The starting design is an antibody Fv whose heavy and light variable domains both rest against a bacterial nucleotidyltransferase.

Target sequence: MNEQLEKFLKVLKILLKKLDGIDFALLGTFNLSLQGIEIIPGDLDLLTDDEGIEKISQIFKSTVAKEKEVGYKETQFQIEGIEVHVVSNKKNSLRPQNFKKHLVWIEKEGLKIPCMSLESELSFYQQAGREKDRGKVRLIQERLQKLK

Starting design: VH: DVQLQESGPSLVKPSQTLSLTCSVTGDSITSGYWSWIRKFPGNRLEYMGYVNYDGNTKYNPSLKSRISITRDTSKNQYYLDLNSVTTEDTATYYCANRLFDYWGQGTLVTVSA VL: DIVLTQSPATLSVTPGNSVSLSCRASQSLTLIVHWYQQKSHESPRLLIKYVFDLESGIPSRFSGSGSGTDFTLSINSVETEDFGMYFCQQNYWGIVTFGGGTKLEIK

A model of the two together, with the target as the first chain:
Amino acid sequence: MNEQLEKFLKVLKILLKKLDGIDFALLGTFNLSLQGIEIIPGDLDLLTDDEGIEKISQIFKSTVAKEKEVGYKETQFQIEGIEVHVVSNKKNSLRPQNFKKHLVWIEKEGLKIPCMSLESELSFYQQAGREKDRGKVRLIQERLQKLK
Amino acid sequence: DVQLQESGPSLVKPSQTLSLTCSVTGDSITSGYWSWIRKFPGNRLEYMGYVNYDGNTKYNPSLKSRISITRDTSKNQYYLDLNSVTTEDTATYYCANRLFDYWGQGTLVTVSA
Amino acid sequence: DIVLTQSPATLSVTPGNSVSLSCRASQSLTLIVHWYQQKSHESPRLLIKYVFDLESGIPSRFSGSGSGTDFTLSINSVETEDFGMYFCQQNYWGIVTFGGGTKLEIK
């Protein structure tokens, strides 16, 4: 078993318990990895709404800031040496406003994990058009083709 | 909440540069992406390009040699310059944010001798 | 290079009836298809994001569906305020294309 995967799953187990009753979804490179893409996750990224980010910041005593690029609310903190980055979805976001319609539930090592679908992740990277994400777009497209 | 308004000349002669201004209120152009779109006679829409929060641009390849989008963050305005216009550039020009949930009212620009 | 082809170009309907507007893409797309309404002398208005997601303030008689290359905007029980132009739109790598539009008019 990948040592990094075990670290992320341990942190995710803590999050699932502490964030009970808060709507959120896993996104980013760890989400891609859980859904079968060979990629090294950097941070543990979560998507939530404005109510959720305020509650999460209170639980972890972190500061909510406004993200410069698009103006999401964001907060970050560490759990067991893993950086956890939380963003709230808002109007003008490149992610679906009603993100709960775009969830898939992934079961891994006894955990039921709310994840953003690969289609929603693909739509975000394609619309953002960042050069650093070209590899991610290709990998997601290849994965989606294999699942058909 | 967010409002965009186009301004500039309604008539431009062929071979000249078409220059338009978009004034933004209710949000800062130092955040997000800010676009120009045009609608031709016959209702065809064409995306022209954007300038983003860092001042970086991306243009429709069909316009790349003729288009420039710039901004002035102190005035919260961004601009369109379209060089070497022809009568085929006659259109209603809109400014909008990247996701097109906020649009200006549009300004008709006629290119005529 | 992505072309969006809308059909029909004009659709005549009696208020109260339901309609479907077609948008076909030149290549397979995912959730990057969006729908707009434009009435005479108005700016375009966002109706639906991400194929399915109804924008806040848009009546529930509007809905979107589709996958791959075929996308549909449906209007259940058309009202007189619904007449105008409808455009589909995609956003790939920051470059946007629009469909040619469908004019919805009173029969």

Every structure and every change in binding described here is computed, not measured. Binder residues carry the prefix H: or L: and are numbered sequentially along each chain, not by an antibody scheme. Target residues have no prefix.

The heavy chain mainly meets target loops. H:Gly32 and H:Tyr53 hydrogen-bond to Glu69, while CDR-H3 lies along Lys91 to Leu94 and extends H:Arg98 to the backbone of Gln127 and Ala128. The light chain covers the helix that runs from Glu119 through Gln127, with L:Trp93 lying just past its end and L:Tyr50 bonding to the backbone of Ser93 to Arg95. Each step mutates the working design, the best one so far.

## Step 1: H:Thr30

The predicted outcome of mutating H:Thr30 to Ser is no change in target engagement. This CDR-H1 residue only grazes Lys68, with or without its methyl group, so there seems little to gain or lose. Threonine stays.

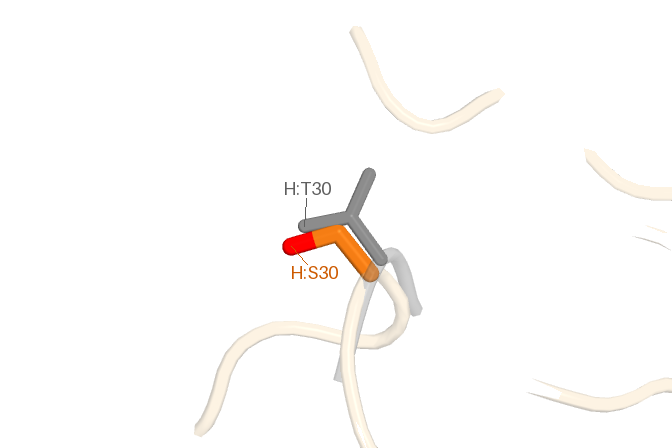
H:Thr30 to Ser, with the old side chain gray and the new one orange; target residues, blue in close-ups, are too distant to appear here. Dashes in these pictures mark polar contacts in a single prediction; the discussion ignores those that don't recur across predictions.

## Step 2: H:Leu99

For H:Leu99 to Val, the prediction is better binding. Leucine in CDR-H3 spreads across Asn92, Ser93 and Leu94, whereas valine rests on Asn92 alone. Fewer contacts do not explain a gain, though the shorter, beta-branched side chain may help the loop settle. Valine enters the working design.

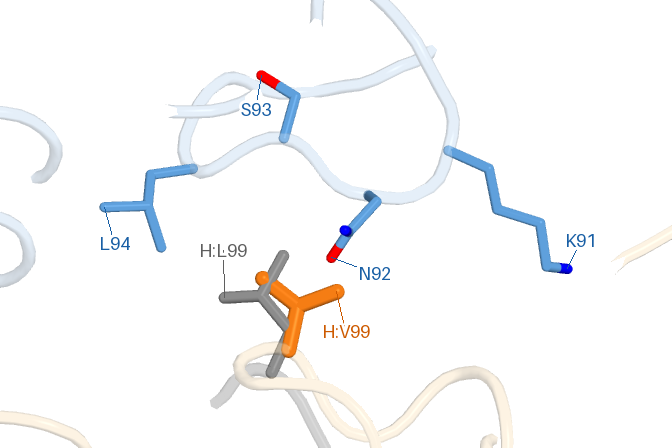
H:Leu99 to Val beside target Lys91, Asn92, Ser93 and Leu94.

## Step 3: H:Tyr53, H:Asn97 and L:Leu31

Mutating H:Tyr53 to Phe, H:Asn97 to Ser and L:Leu31 to Phe greatly weakens predicted binding. Beforehand, the tyrosine leans on Glu69, the asparagine hydrogen-bonds to Asn92, and the leucine lies against Glu119 and Ser120. The mutant cannot be placed reliably on the target, so its contacts are unknown and no single mutation can be blamed. All three are dropped.

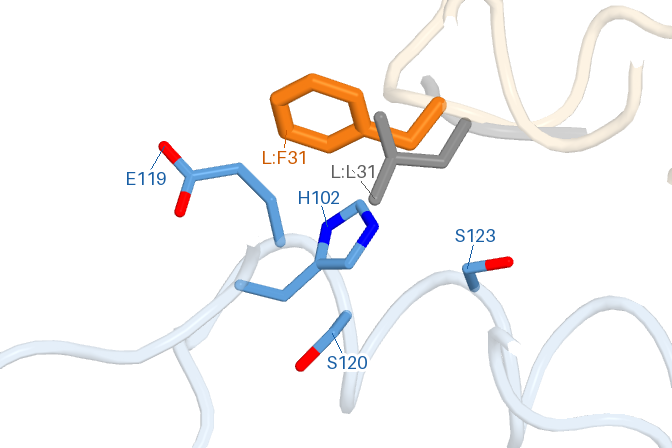
L:Leu31 to Phe with target His102, Glu119, Ser120 and Ser123.

## Step 4: L:Thr30

With L:Thr30 to Val, modelled binding comes out stronger than for the working design. A methyl replaces the hydroxyl in this CDR-L1 side chain, trading a hydrogen bond to Gln126 for packing against Glu119 and Leu122. Its neighbour L:Leu31 also gains contact with His102. Leu122 and the carbon stem of Glu119 probably offer a patch better suited to a nonpolar partner. Valine is carried forward.

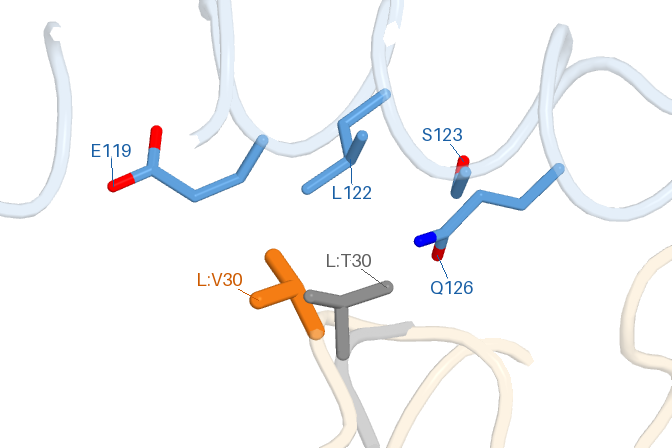
L:Thr30 to Val beside target Glu119, Leu122, Ser123 and Gln126.

## Step 5: L:Tyr50

The computed result of L:Tyr50 to Trp is a loss of binding. Tyrosine in CDR-L2 rests on Arg95 and Pro96 and hydrogen-bonds to the Leu94 backbone. Tryptophan extends the packing to Leu94 and Gln127 but loses that bond, and L:His34 loses its bond to Gln127. The extra ring surface apparently cannot repay those polar contacts. Tyrosine stays.

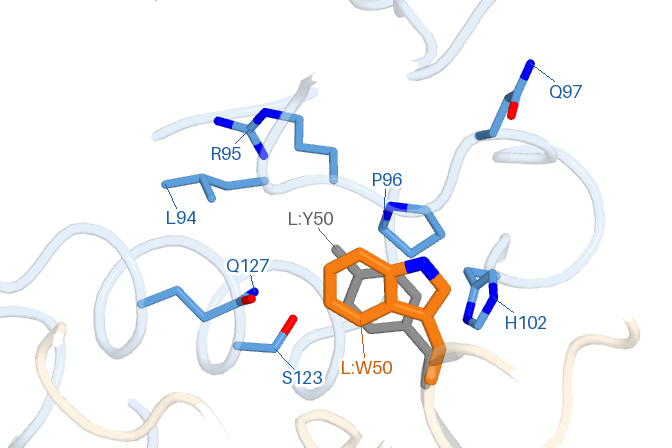
L:Tyr50 to Trp among target residues including Leu94, Arg95, Pro96 and Gln127.

## Step 6: H:Val99, H:Asp101 and L:Phe52

For H:Val99 to Leu, H:Asp101 to Tyr and L:Phe52 to Ser, the prediction is worse binding. Leucine regains Ser93 and Leu94, tyrosine lies against Lys91 as aspartate does, and L:Ser52 makes a backbone hydrogen bond to Lys101, which phenylalanine only brushes. Elsewhere, L:Tyr50 gains a bond to Gln127 and H:Arg98 loses contact with Leu94. Undoing step 2 is a plausible cause, but it is not isolated here. The working design is unchanged.

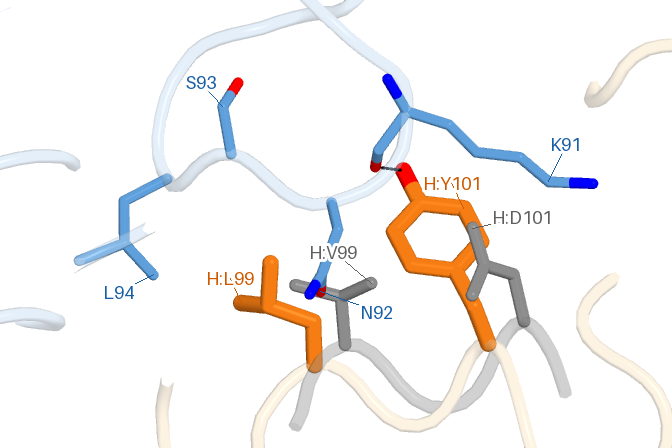
H:Val99 to Leu and H:Asp101 to Tyr along target Lys91 to Leu94.

## Step 7: H:Asp101, L:Phe52 and L:Val96

Mutating H:Asp101 to Tyr, L:Phe52 to Ser and L:Val96 to Ala strengthens predicted binding. Tyrosine again rests on Lys91, and serine now bonds to Lys101 through both backbone and side chain, a natural pairing of hydroxyl and amine. The CDR-L3 position has no lasting target contact as valine or alanine. Gln127 gains hydrogen bonds with L:Tyr50 and L:Asn91 while losing one with L:His34, and H:Arg98 leaves Leu94.

This variant differs from that of step 6 in having both H:Val99 and L:Ala96, so either could account for the reversal. All three mutations join the working design and share the credit.

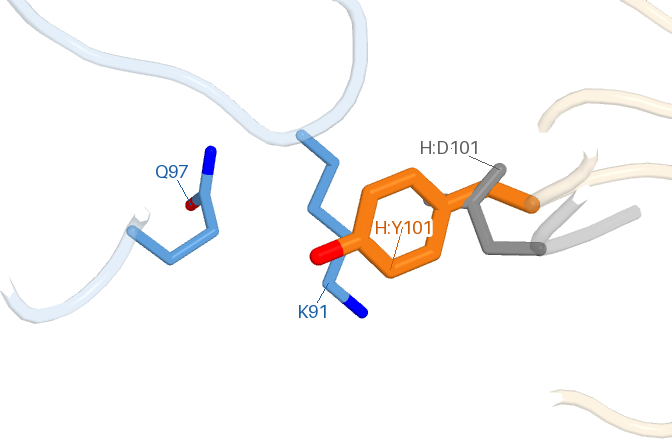
H:Asp101 to Tyr with target Lys91 and Gln97.

## Step 8: H:Tyr33, L:Ser52 and L:Asn91

With H:Tyr33 to Phe, L:Ser52 to Phe and L:Asn91 to Ser, computed binding comes out far weaker than for the working design. H:Phe33 loses a light touch on Glu69, L:Phe52 gives up the bonds to Lys101, and the shorter L:Ser91 only skims Gln126 and Gln127. Gln127 regains its bond with L:His34 but loses those with L:Asn91 and L:Tyr50. Thinning this polar network probably contributes, although the three effects cannot be separated. None is kept.

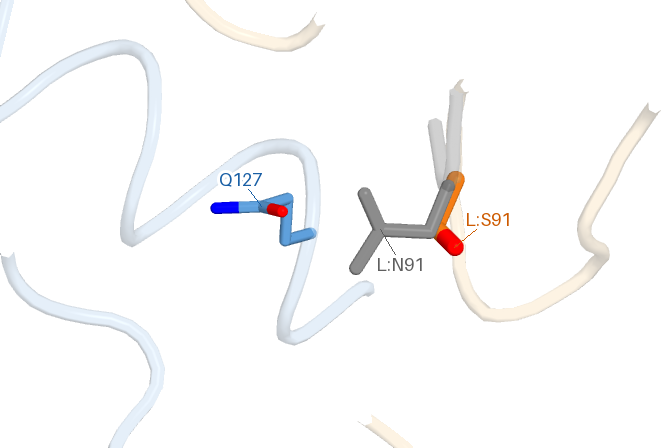
L:Asn91 to Ser beside target Gln127.

## Step 9: H:Asn97

The expected effect of H:Asn97 to Ser on target engagement is a loss. In the working design this asparagine now hardly reaches Asn92, whereas serine hydrogen-bonds to it. The contacts therefore do not explain the result; asparagine may help shape CDR-H3. It stays.

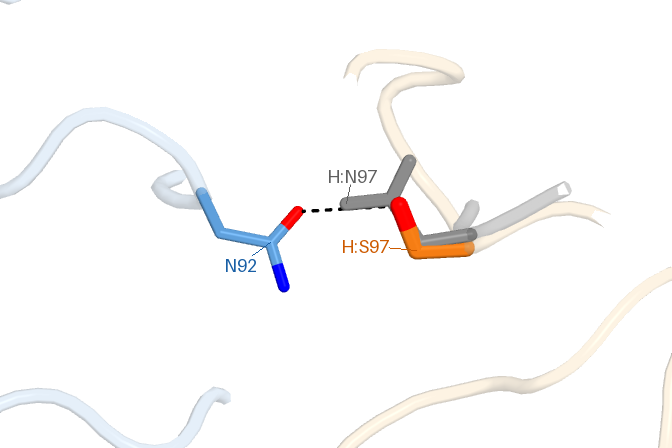
H:Asn97 to Ser beside target Asn92.

## Step 10: H:Tyr33, L:Tyr50 and L:Gly94

For H:Tyr33 to Asn, L:Tyr50 to Phe and L:Gly94 to His, the computed call is worse binding. H:Asn33 still grazes Glu69, and histidine adds packing and a hydrogen bond at Gly129. Phenylalanine keeps Arg95 and Pro96 but, lacking a hydroxyl, loses the bonds to Leu94 and Gln127. H:Arg98 also loses its bond to Ala128. The result fits step 5 in suggesting that the L:Tyr50 hydroxyl matters, without proving it. The set is discarded.

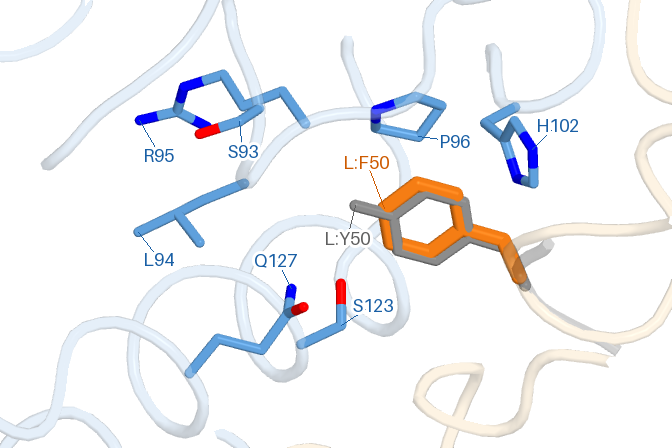
L:Tyr50 to Phe among target residues including Leu94, Arg95, Pro96 and Gln127.

## Step 11: H:Thr30, H:Val99 and L:Lys49

Mutating H:Thr30 to Ser, H:Val99 to Leu and L:Lys49 to Leu leaves predicted binding about unchanged. Serine still brushes Lys68, H:Leu99 rests on Leu94 instead of Asn92, and neither L:Lys49 nor its replacement holds a target contact from the framework. Elsewhere, L:Glu55 gains a salt bridge to Lys91, H:Asn97 settles against Asn92, and Gln127 swaps its bond with L:Asn91 for one with L:His34. Gains may offset the cost of giving up valine. The working design stands.

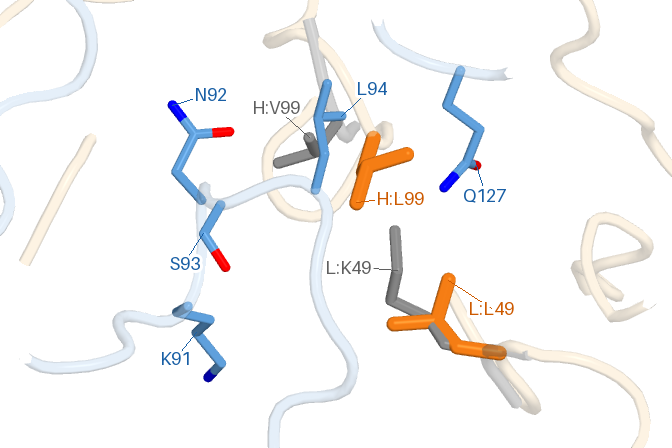
H:Val99 to Leu and L:Lys49 to Leu with target Lys91 to Leu94 and Gln127.

## Step 12: H:Tyr33

With H:Tyr33 to Leu, modelled binding comes out far weaker than for the working design. Only a glancing contact with Glu69 disappears, too little to explain so large a loss. The tyrosine may instead support the surrounding binder loops, which would also fit the losses in steps 8 and 10. It is retained.

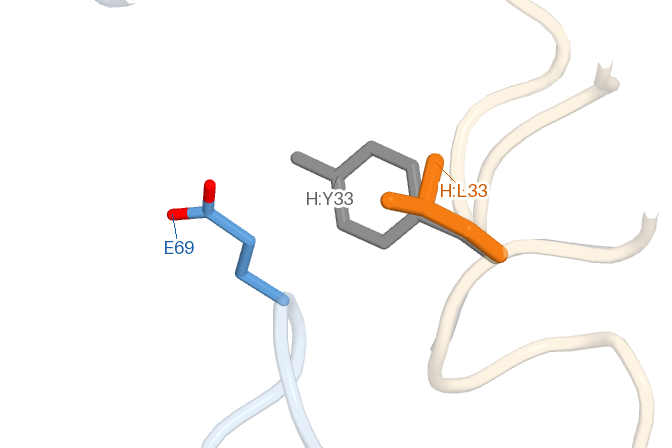
H:Tyr33 to Leu near target Glu69.

## Step 13: H:Asp54

The predicted outcome of H:Asp54 to Asn is no change in binding. Neither side chain holds a target contact from CDR-H2, so the charge seems unimportant. H:Arg98 gains contact with Leu94 and L:Gly94 a backbone bond to Gln127, without evident benefit. Aspartate stays.

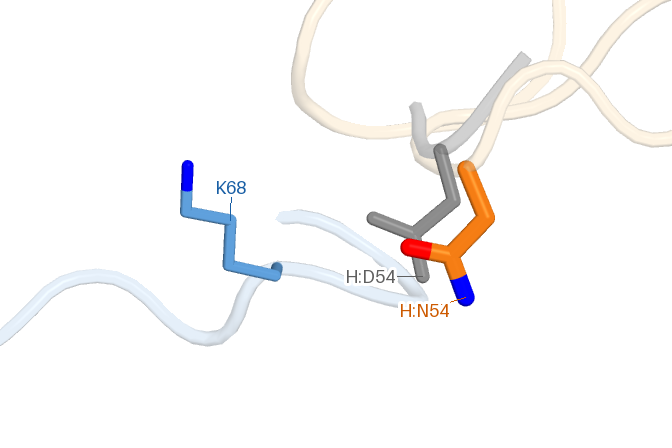
H:Asp54 to Asn near target Lys68.

## Step 14: H:Tyr53

For H:Tyr53 to His, the prediction is no real difference. Tyrosine lies against Lys68 and Glu69; histidine gives up Lys68, keeps Glu69 and adds a hydrogen bond to its backbone. The trade appears even, and tyrosine stays.

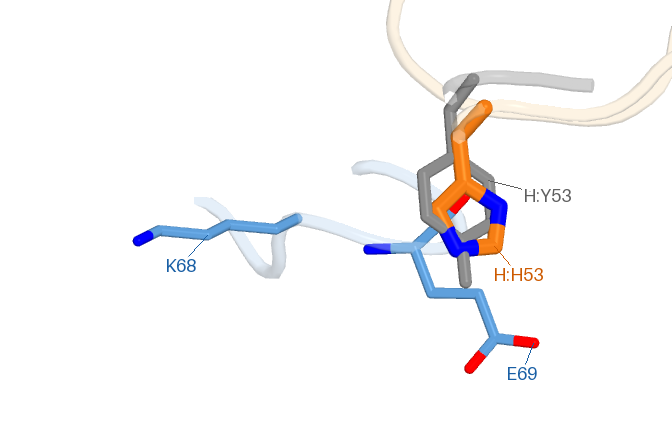
H:Tyr53 to His beside target Lys68 and Glu69.

## What the target asks of a binder

The best design is the one from step 7, predicted to bind far better than the start. It carries H:Val99, H:Tyr101, L:Val30, L:Ser52 and L:Ala96.

Final design: VH: DVQLQESGPSLVKPSQTLSLTCSVTGDSITSGYWSWIRKFPGNRLEYMGYVNYDGNTKYNPSLKSRISITRDTSKNQYYLDLNSVTTEDTATYYCANRVFYYWGQGTLVTVSA VL: DIVLTQSPATLSVTPGNSVSLSCRASQSLVLIVHWYQQKSHESPRLLIKYVSDLESGIPSRFSGSGSGTDFTLSINSVETEDFGMYFCQQNYWGIATFGGGTKLEIK

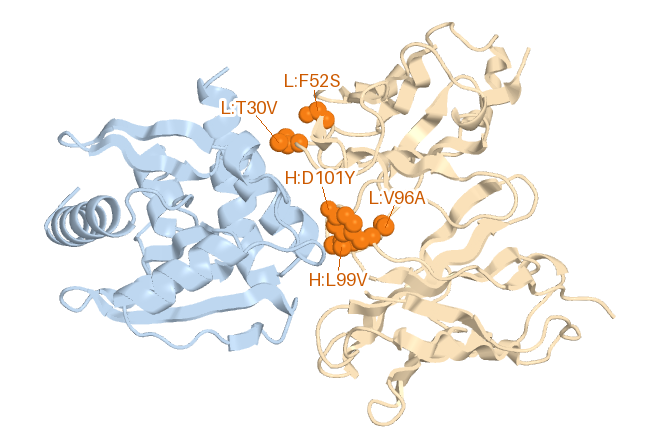
The final complex, target pale blue and binder pale orange, with side chains that differ from the start as orange spheres.

Along the target helix, the predictions favor compact nonpolar side chains: L:Val30 against Glu119 and Leu122, alongside L:Leu31 and L:Ile32. Around Gln127 they favor hydrogen-bonding partners, L:Asn91 and L:Tyr50, the latter also reaching the Leu94 backbone. H:Gly32, H:Arg98, L:Asp53 and L:Trp93 add polar anchors in the model, though alternatives there are untested.

Against Asn92, the predictions favor H:Val99 over leucine and H:Asn97 over serine. H:Tyr101 on Lys91, the small polar L:Ser52 at Lys101, and L:Ala96 are supported only as a group. Beside Glu69, histidine serves about as well as H:Tyr53.

The predictions argue against trading the hydrogen bonding of L:Tyr50 for bulk, and against replacing H:Tyr33, however little of the target it touches. They also give no reason to add contacts for their own sake, since a new hydrogen bond can accompany weaker predicted binding.